# Swapping nanobody residues against a Bacillota transposase

The target is a transposase from Bacillota: MAGSTKGLKEYAKQKTELTLEKVDKAIRELSLTEQKINFNSVCNLSGVSKTFLYNNEDIKKRIEELRDKQTSRTMNQRAKYDKTAKSKDIIIMAKDKKIKELEDENKKLKEQLEILRGKLYEKI

The starting nanobody, numbered sequentially along the chain: QVQLVESGGGLVQPGGSLRLSCAASGRTFSSSFSRAMAWFRQAPGQGLEAVATIYGYSGDTYYADSVKGRFTISRDNSKNTLYLQMNSLRAEDTAVYYCAAGRLLYPYFDYWGQGTLVTVSS

Predicted complex (target, then binder):
């Protein structure tokens, strides 16, 4: 009877691993064919439910990051078409602004983590 | 902690064959650690190109169109080794080949090798 409990956990892990592979295959196909990556497209191509995609924090974050990177890549490609010396300065300024935005966001997230860690220490 | 080491690169004539190996040290291959493994290549002055991928649990494989039918990716979990069999080599296959392993969230791999040079020339 203890073996049946371990067998159920191993079966659930196996199903989860196959599901993760389906998601990754869909993301690969969308990326290689230059299609939009979002929750709808991954769900449709992978056959994996949106509920699974949203409830798995790692998958959710990854899909959001890939969607956002596709947007940023498109903006960077436009800037690269302006290849004059003046255009290069504009591209550098745009990238510096984006770096600063990401640094500010990182700082805010670190501050939120410190607050949450303090709340854990204050629980009675 | 985990190191991937490629070997088997070298000089080969067009139409020839090579077999690349990638050995892991520090950790054994498992579905949890190396859910996906891949070969990438970078020709001089070019970007990084995904060549082939193998999934750790299903064993399913994926190839770039440029190498389909010529290259075969495989893995041997008992030897902790990833392979790339390259047949019918062409000059355009000249590149540094990199082994990669990690989680399933393409295109991000957690571990990369140092690369092995393949030169296809007469």
């Amino acid at each position: 009877m203890a073996g049946s409990t371990k067998g159920l956990k191993e079966y659930a892990k196996q199903k989860t691993e196959l599901t993760l592979e389906k998601v990754d295959k869909a993301i690969r196909e969308l990326s290689l064919t230059e299609q939009k990556i979002n929750f709808n497209s991954v769900c449709n191509l992978s056959g994996v439910s949106k509920t699974f995609l949203y409830n798995n924090e790692d998958i959710k974050k990854r899909i959001e990051e890939l969607r956002d990177k596709q947007t940023s890549r498109t903006m960077n490609q436009r800037a690269k078409y302006d290849k004059t010396a003046k255009s290069k300065d504009i591209i550098i300024m745009a990238k510096d602004k984006k770096i600063k935005e990401l640094e500010d966001e990182n700082k805010k997230l670190k501050e939120q983590l410190e607050i949450l860690r303090g709340k854990l220490y204050e629980k009675i | 902690q985990v190191q991937l080491v490629e070997s088997g690169g070298g000089l080969v004539q067009p139409g020839g064959s090579l077999r690349l190996s990638c050995a892991a040290s520090g950790r054994t291959f498992s579905s949890s650690f190396s859910r996906a493994m891949a070969w990438f290549r970078q020709a001089p002055g070019q970007g990084l190109e995904a060549v082939a991928t193998i999934y750790g649990y299903s064993g399913d494989t994926y190839y770039a169109d440029s190498v389909k039918g010529r290259f075969t990716i495989s893995r041997d979990n008992s030897k902790n080794t990833l392979y790339l069999q390259m047949n019918s080599l062409r000059a355009e296959d000249t590149a540094v080949y990199y082994c990669a392993a990690g989680r399933l969230l393409y295109p991000y791999f957690d571990y990369w090798g140092q690369g092995t040079l393949v030169t296809v020339s007469s």

Every structure and outcome here reflects a computer model's view of the interface, not a laboratory measurement.

## Trial 1: R35H + Y55N

Q: Binder R35, in CDR1, forms a salt bridge with target E17 and touches L20. Binder Y55, in CDR2, lies against target E21, D24 and K25, hydrogen-bonding to D24. Is R35H + Y55N worth keeping?

A: No, predicted binding declines, and no reliable pose emerges. Losing the tyrosine's broad surface or the arginine's charge could be responsible, but the paired swaps cannot separate these causes.

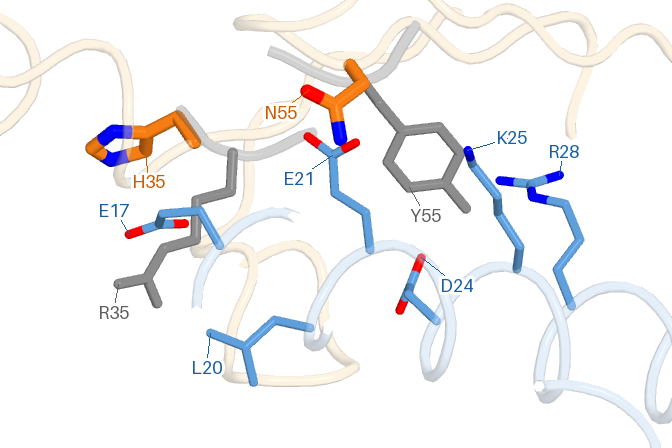
R35H + Y55N near target E17, L20, E21, D24 and K25, with old side chains gray, new ones orange and target residues blue. These views use one predicted model apiece and draw its polar contacts as dashes; the text follows the consensus of the predictions, so the two can differ.

## Trial 2: S32Y + R35W

Q: In CDR1, binder S32 grazes target E17, the salt-bridge partner of binder R35. Does binding go down after S32Y + R35W?

A: No, it is predicted to stay about level, and the starting design stands. Neither new ring makes a lasting contact. The binder shifts, its S34 hydrogen-bonding to target E17 while its Y62 and L105 meet target K25 and L20, which may offset the lost bridge.

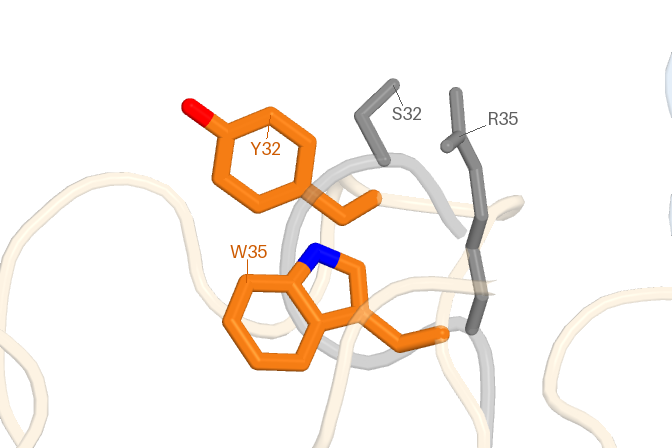
S32Y + R35W, with no target residue near enough to draw.

## Trial 3: S31D + Y57D

Q: Binder S31, in CDR1, has no regular partner. Binder Y57, in CDR2, rests on target Q14, E17 and L18, with a backbone hydrogen bond to E21. Would you expect S31D + Y57D to loosen the hold?

A: Yes, the modelled hold loosens, and the binder's placement becomes uncertain. Removing a ring and adding negative charge probably suits the acidic patch around target E17 and E21 poorly.

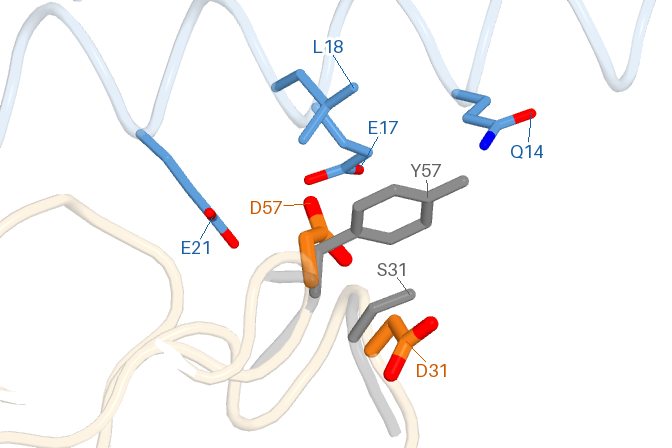
S31D + Y57D, shown with target Q14, E17, L18 and E21.

## Trial 4: Y62W

Q: Binder Y62, in CDR2, leans on target R28. Would Y62W be worth adopting?

A: Yes, predicted binding improves, making this the best design so far. In an adjusted pose, W62 touches both target R28 and L32. The larger ring likely spans the arginine and the leucine one helical turn away, burying more nonpolar surface.

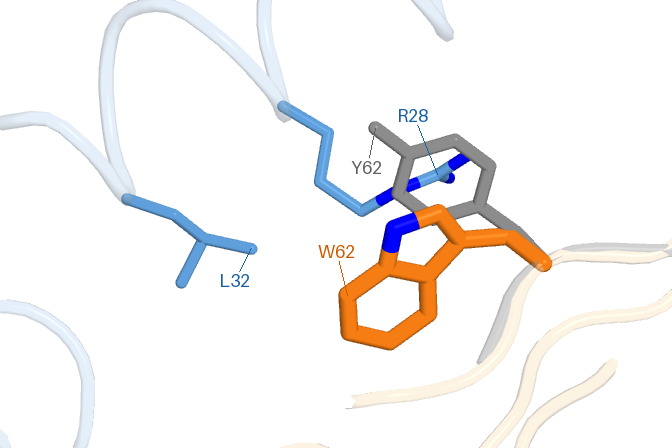
Y62W beside target R28 and L32.

## Trial 5: W62A

Q: Binder W62 now covers target R28 and L32. After W62A, does binding fall?

A: Yes, it falls in the prediction, so W62 stays. The alanine variant has no dependable pose. Together with the previous trial, this suggests that the position needs a large surface, which a methyl group cannot supply.

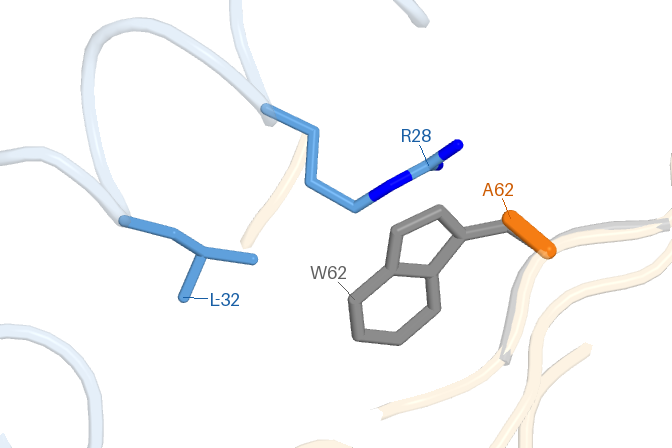
W62A beside target R28 and L32.

## Trial 6: L105R

Q: Binder L105, in CDR3, sits against target D24, I59 and R62. Should L105R weaken the grip?

A: No, the computed grip is essentially unchanged, and the swap is not carried forward. R105 touches target R62, forms a salt bridge with E65 and makes a backbone hydrogen bond to D24. As the pose moves, binder L104 gains a backbone bond to target R62, but binder Y106 loses its packing against target S31. Gains and losses may cancel.

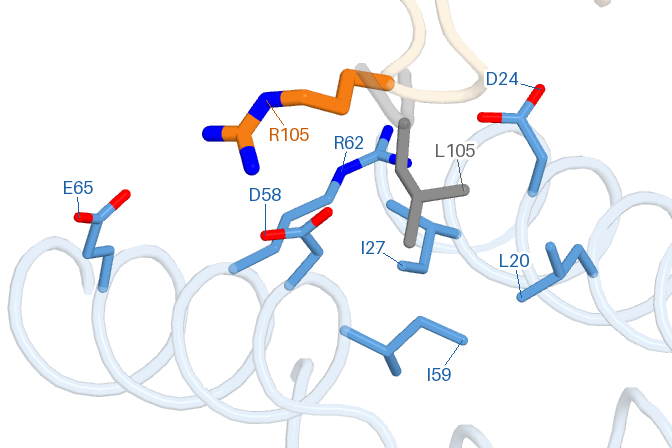
L105R among target D24, I59, R62 and E65.

## Trial 7: S58T + L104I

Q: Binder S58, in CDR2, hydrogen-bonds to target E21 through backbone and side chain. Binder L104, in CDR3, only brushes target D24 and R62. Does S58T + L104I deserve a place?

A: No, modelled binding declines. T58 keeps those bonds and packs against target L18 and E21, while I104 meets target L20, E21 and D24. Despite further new contacts, the shifted binder loses its D60 bridge to target K25 and the packing of its Y55 and W62 against target R28. Those losses plausibly outweigh the additions.

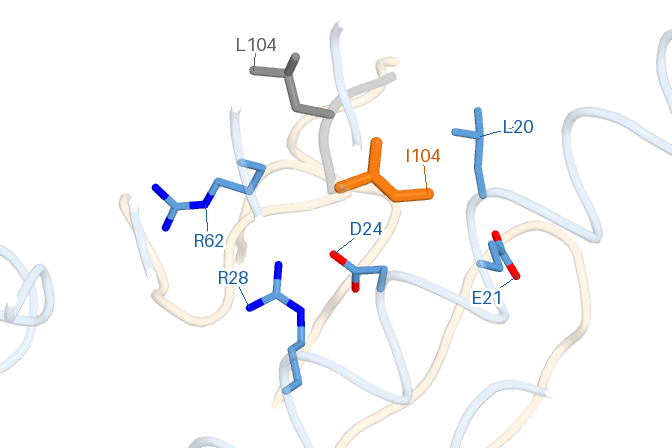
L104I among target L20, E21, D24, R28 and R62.

## Trial 8: Y55F + S58G

Q: Binder Y55 lies across target E21, D24, K25 and R28, hydrogen-bonding to D24 and R28, while binder S58 bonds to target E21. Does binding drop with Y55F + S58G?

A: Yes, predicted binding drops sharply, with no trustworthy pose. Both swaps remove a hydroxyl, and glycine may also make the loop floppier. Hydrogen bonding to this charged surface seems important, though neither swap can be blamed alone.

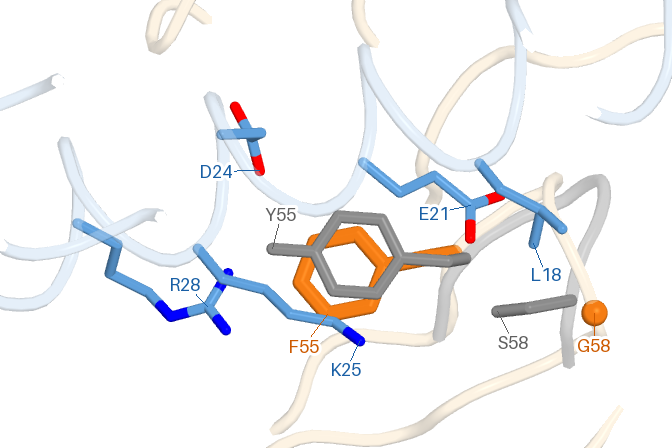
Y55F + S58G near target L18, E21, D24, K25 and R28.

## Trial 9: R35H + D60E

Q: Binder R35 pairs with target E17. Binder D60, in CDR2, pairs with target K25 but sits near the like-charged E21. Would R35H + D60E loosen the hold?

A: Yes, the hold is predicted to loosen, and the binder finds no clear placement. Histidine is short and mostly neutral, while glutamate's extra reach might worsen repulsion from target E21. Either could contribute, although trial 2 suggests that losing R35 can be compensated.

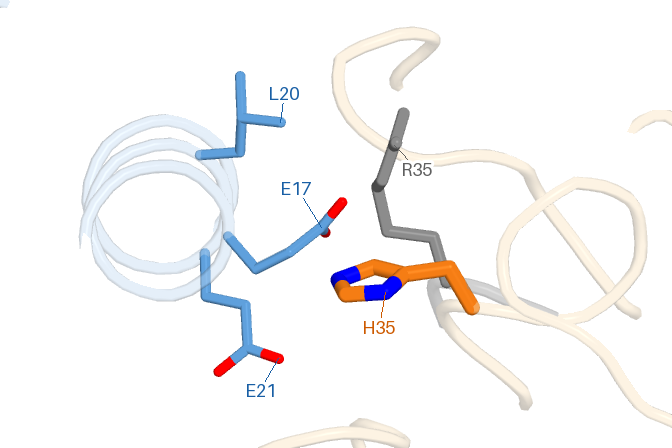
R35H near target E17, L20 and E21.

## Trial 10: A36I + G56R

Q: Binder A36, in CDR1, makes no consistent contact, and binder G56, in CDR2, skims target E21. Is A36I + G56R worth keeping?

A: Yes, computed binding improves, and both swaps join W62. I36 only grazes target D24 and R28, and R56 only grazes target E21, so the benefit may come from repositioning. Binder Y55 gains a hydrogen bond to the target's K25 backbone, binder Y57 settles against target E21, and binder L105 makes a backbone bond to target R62. Some contacts with target R28 and D24 disappear.

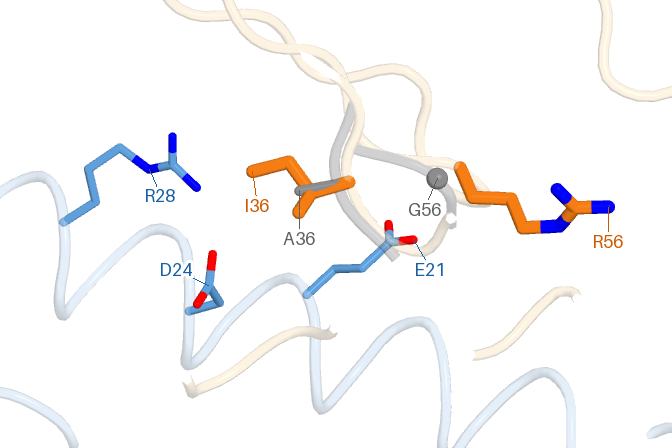
A36I + G56R near target E21, D24 and R28.

## Trial 11: D110L

Q: Binder D110, in CDR3, has no stable contact with the target. Does binding go down after D110L?

A: No, predicted binding stays about level, and D110 remains. The pose shifts, but leucine finds no lasting partner either, which probably explains why so different a side chain matters so little.

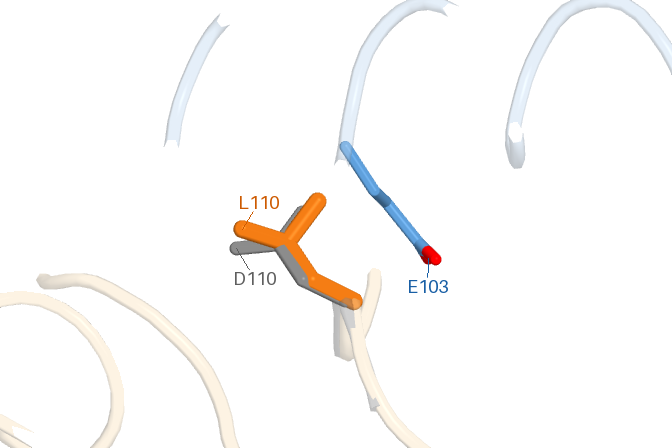
D110L, shown with target E103.

## Trial 12: F109Y

Q: Binder F109, also in CDR3, does not regularly touch the target. Would you expect F109Y to slacken the hold?

A: No, the modelled hold tightens, and Y109 enters the best design so far. The pose adjusts, and the tyrosine lightly touches target R28. Its hydroxyl may suit that polar neighbourhood, but such faint contact does not really explain the gain.

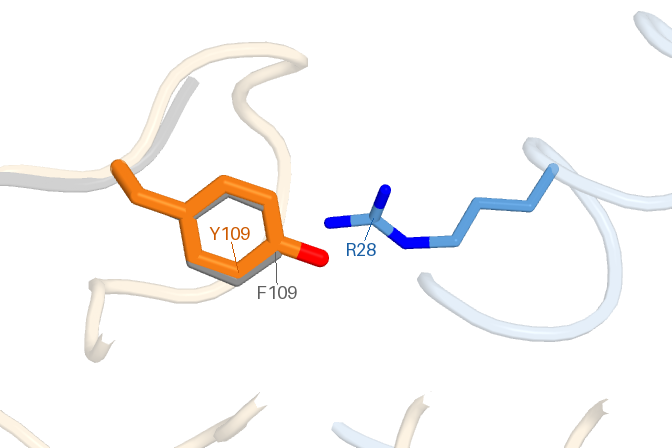
F109Y beside target R28.

## Trial 13: R103Y + Y108T

Q: In CDR3, binder R103 just reaches target R28, while binder Y108 lacks a steady partner. Would adopting R103Y + Y108T help?

A: No, predicted binding declines. In the shifted pose, Y103 makes no lasting contact, and T108 hydrogen-bonds to target R62. These contacts leave the decline unexplained, though an altered loop shape is possible.

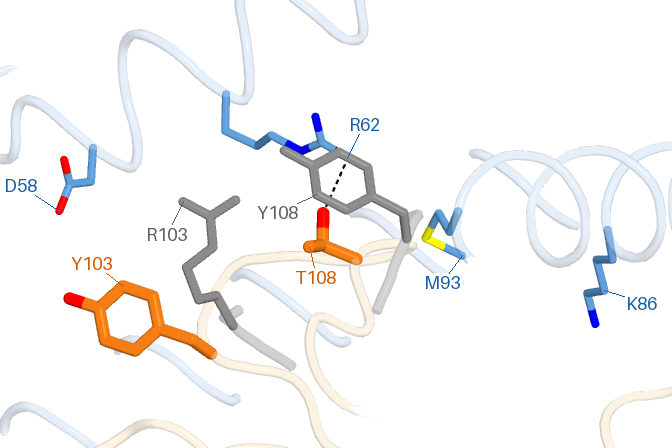
R103Y + Y108T, shown with target D58, R62, K86 and M93.

## Trial 14: R56H + Y57H

Q: Binder R56 and Y57 now both make backbone hydrogen bonds to target E21, and the tyrosine rests on target E17, L18 and E21. Does R56H + Y57H lower binding?

A: Yes, computed binding goes down, although the histidines preserve those contacts. With the pose change, binder T61 gains a backbone bond to target K25, and binder R35 stops packing against target E17. Less positive charge or a smaller ring beside this acidic patch may be the cost.

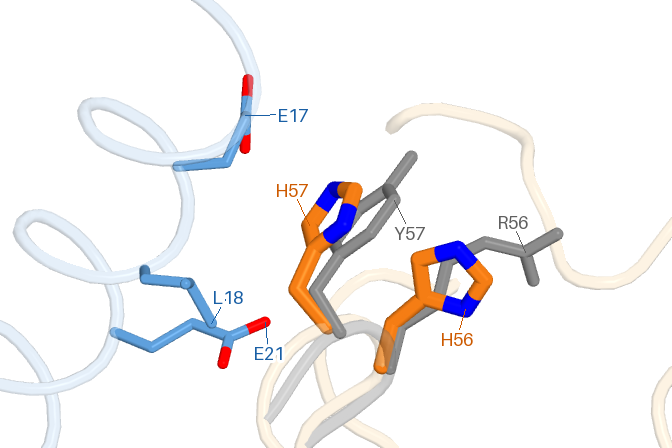
R56H + Y57H near target E17, L18 and E21.

## Trial 15: D60W + Y106N

Q: Binder D60 forms a salt bridge with target K25, and binder Y106, in CDR3, makes a backbone hydrogen bond to target R28. Should D60W + Y106N weaken the grip?

A: Yes, the predicted grip weakens. W60 trades the bridge for packing against target E21 and K22, N106 keeps the backbone bond, and binder R35 loses packing against target E17. The missing charge pair is a plausible cause, but losing the tyrosine ring could matter too.

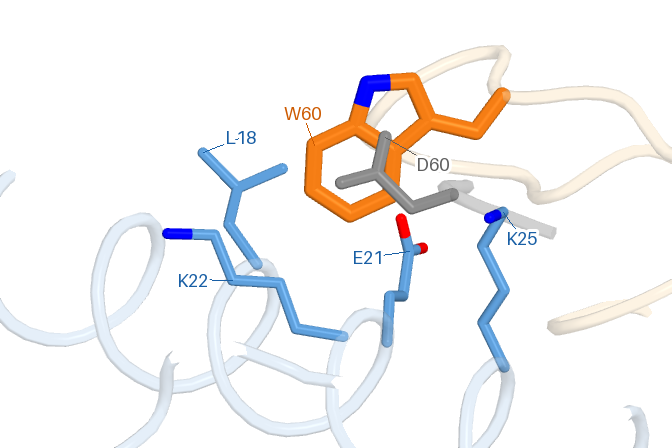
D60W near target L18, E21, K22 and K25.

## Trial 16: F29S + L104G

Q: Binder F29, in CDR1, has no persistent contact, while binder L104 now presses against target L20, E21 and D24. Is F29S + L104G worth adopting?

A: Yes, modelled binding improves, and both swaps are kept. S29 has no steady partner, and G104 only brushes target D24. Binder R35 moves its packing from target E17 to L20 and E21, binder W62 regains target R28, and binder L105 releases target D24. Removing the leucine may make room for R35, though F29S could also contribute.

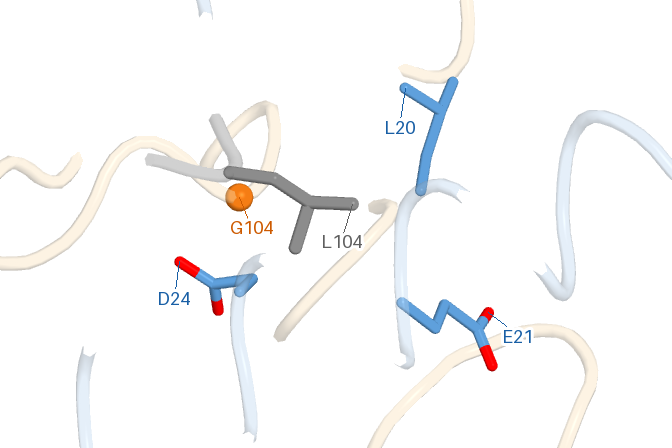
L104G near target L20, E21 and D24.

## What this target wants

The best design overall carries F29S + A36I + G56R + Y62W + L104G + F109Y. It has a confidently modelled interface and is predicted to bind far better than the start.

Its sequence is: QVQLVESGGGLVQPGGSLRLSCAASGRTSSSSFSRIMAWFRQAPGQGLEAVATIYRYSGDTWYADSVKGRFTISRDNSKNTLYLQMNSLRAEDTAVYYCAAGRGLYPYYDYWGQGTLVTVSS

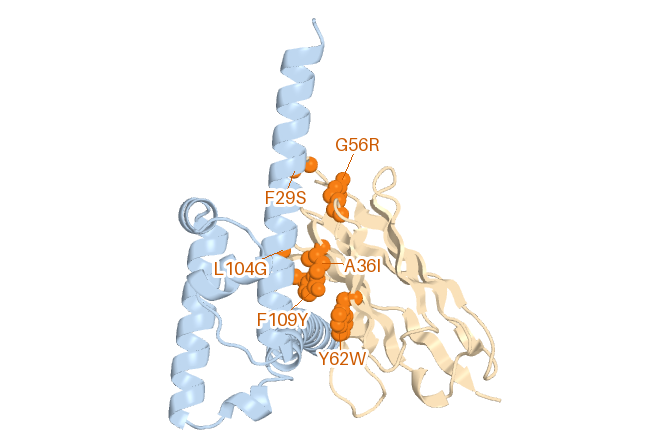
The whole final complex, with the target pale blue, the binder pale orange and side chains that differ from the start as orange spheres.

The predictions favor a binder whose CDR2 follows the target's helical face from E17 to L32. The clearest preference is a large aromatic at binder position 62, where tryptophan covers target R28 and L32. Paired swaps suggest keeping hydroxyls at binder Y55 and S58 for target D24 and E21, arginine and tyrosine at binder 56 and 57 beside target E21, and aspartate at binder 60 for target K25.

Around this core, binder R35 pairs with target E17, binder Y106 lies against target I27, R28 and S31, and binder L105 and Y108 reach target D58 and R62. The predictions also favor tyrosine at binder 109 and, alongside their partner swaps, isoleucine at 36 and glycine at 104.

They disfavor designs that shrink the CDR2 aromatics, strip that loop's hydroxyls or add acidic side chains near target E17 and E21. Extra contacts alone do not ensure better predicted binding, especially when they displace existing ones with target K25 and R28.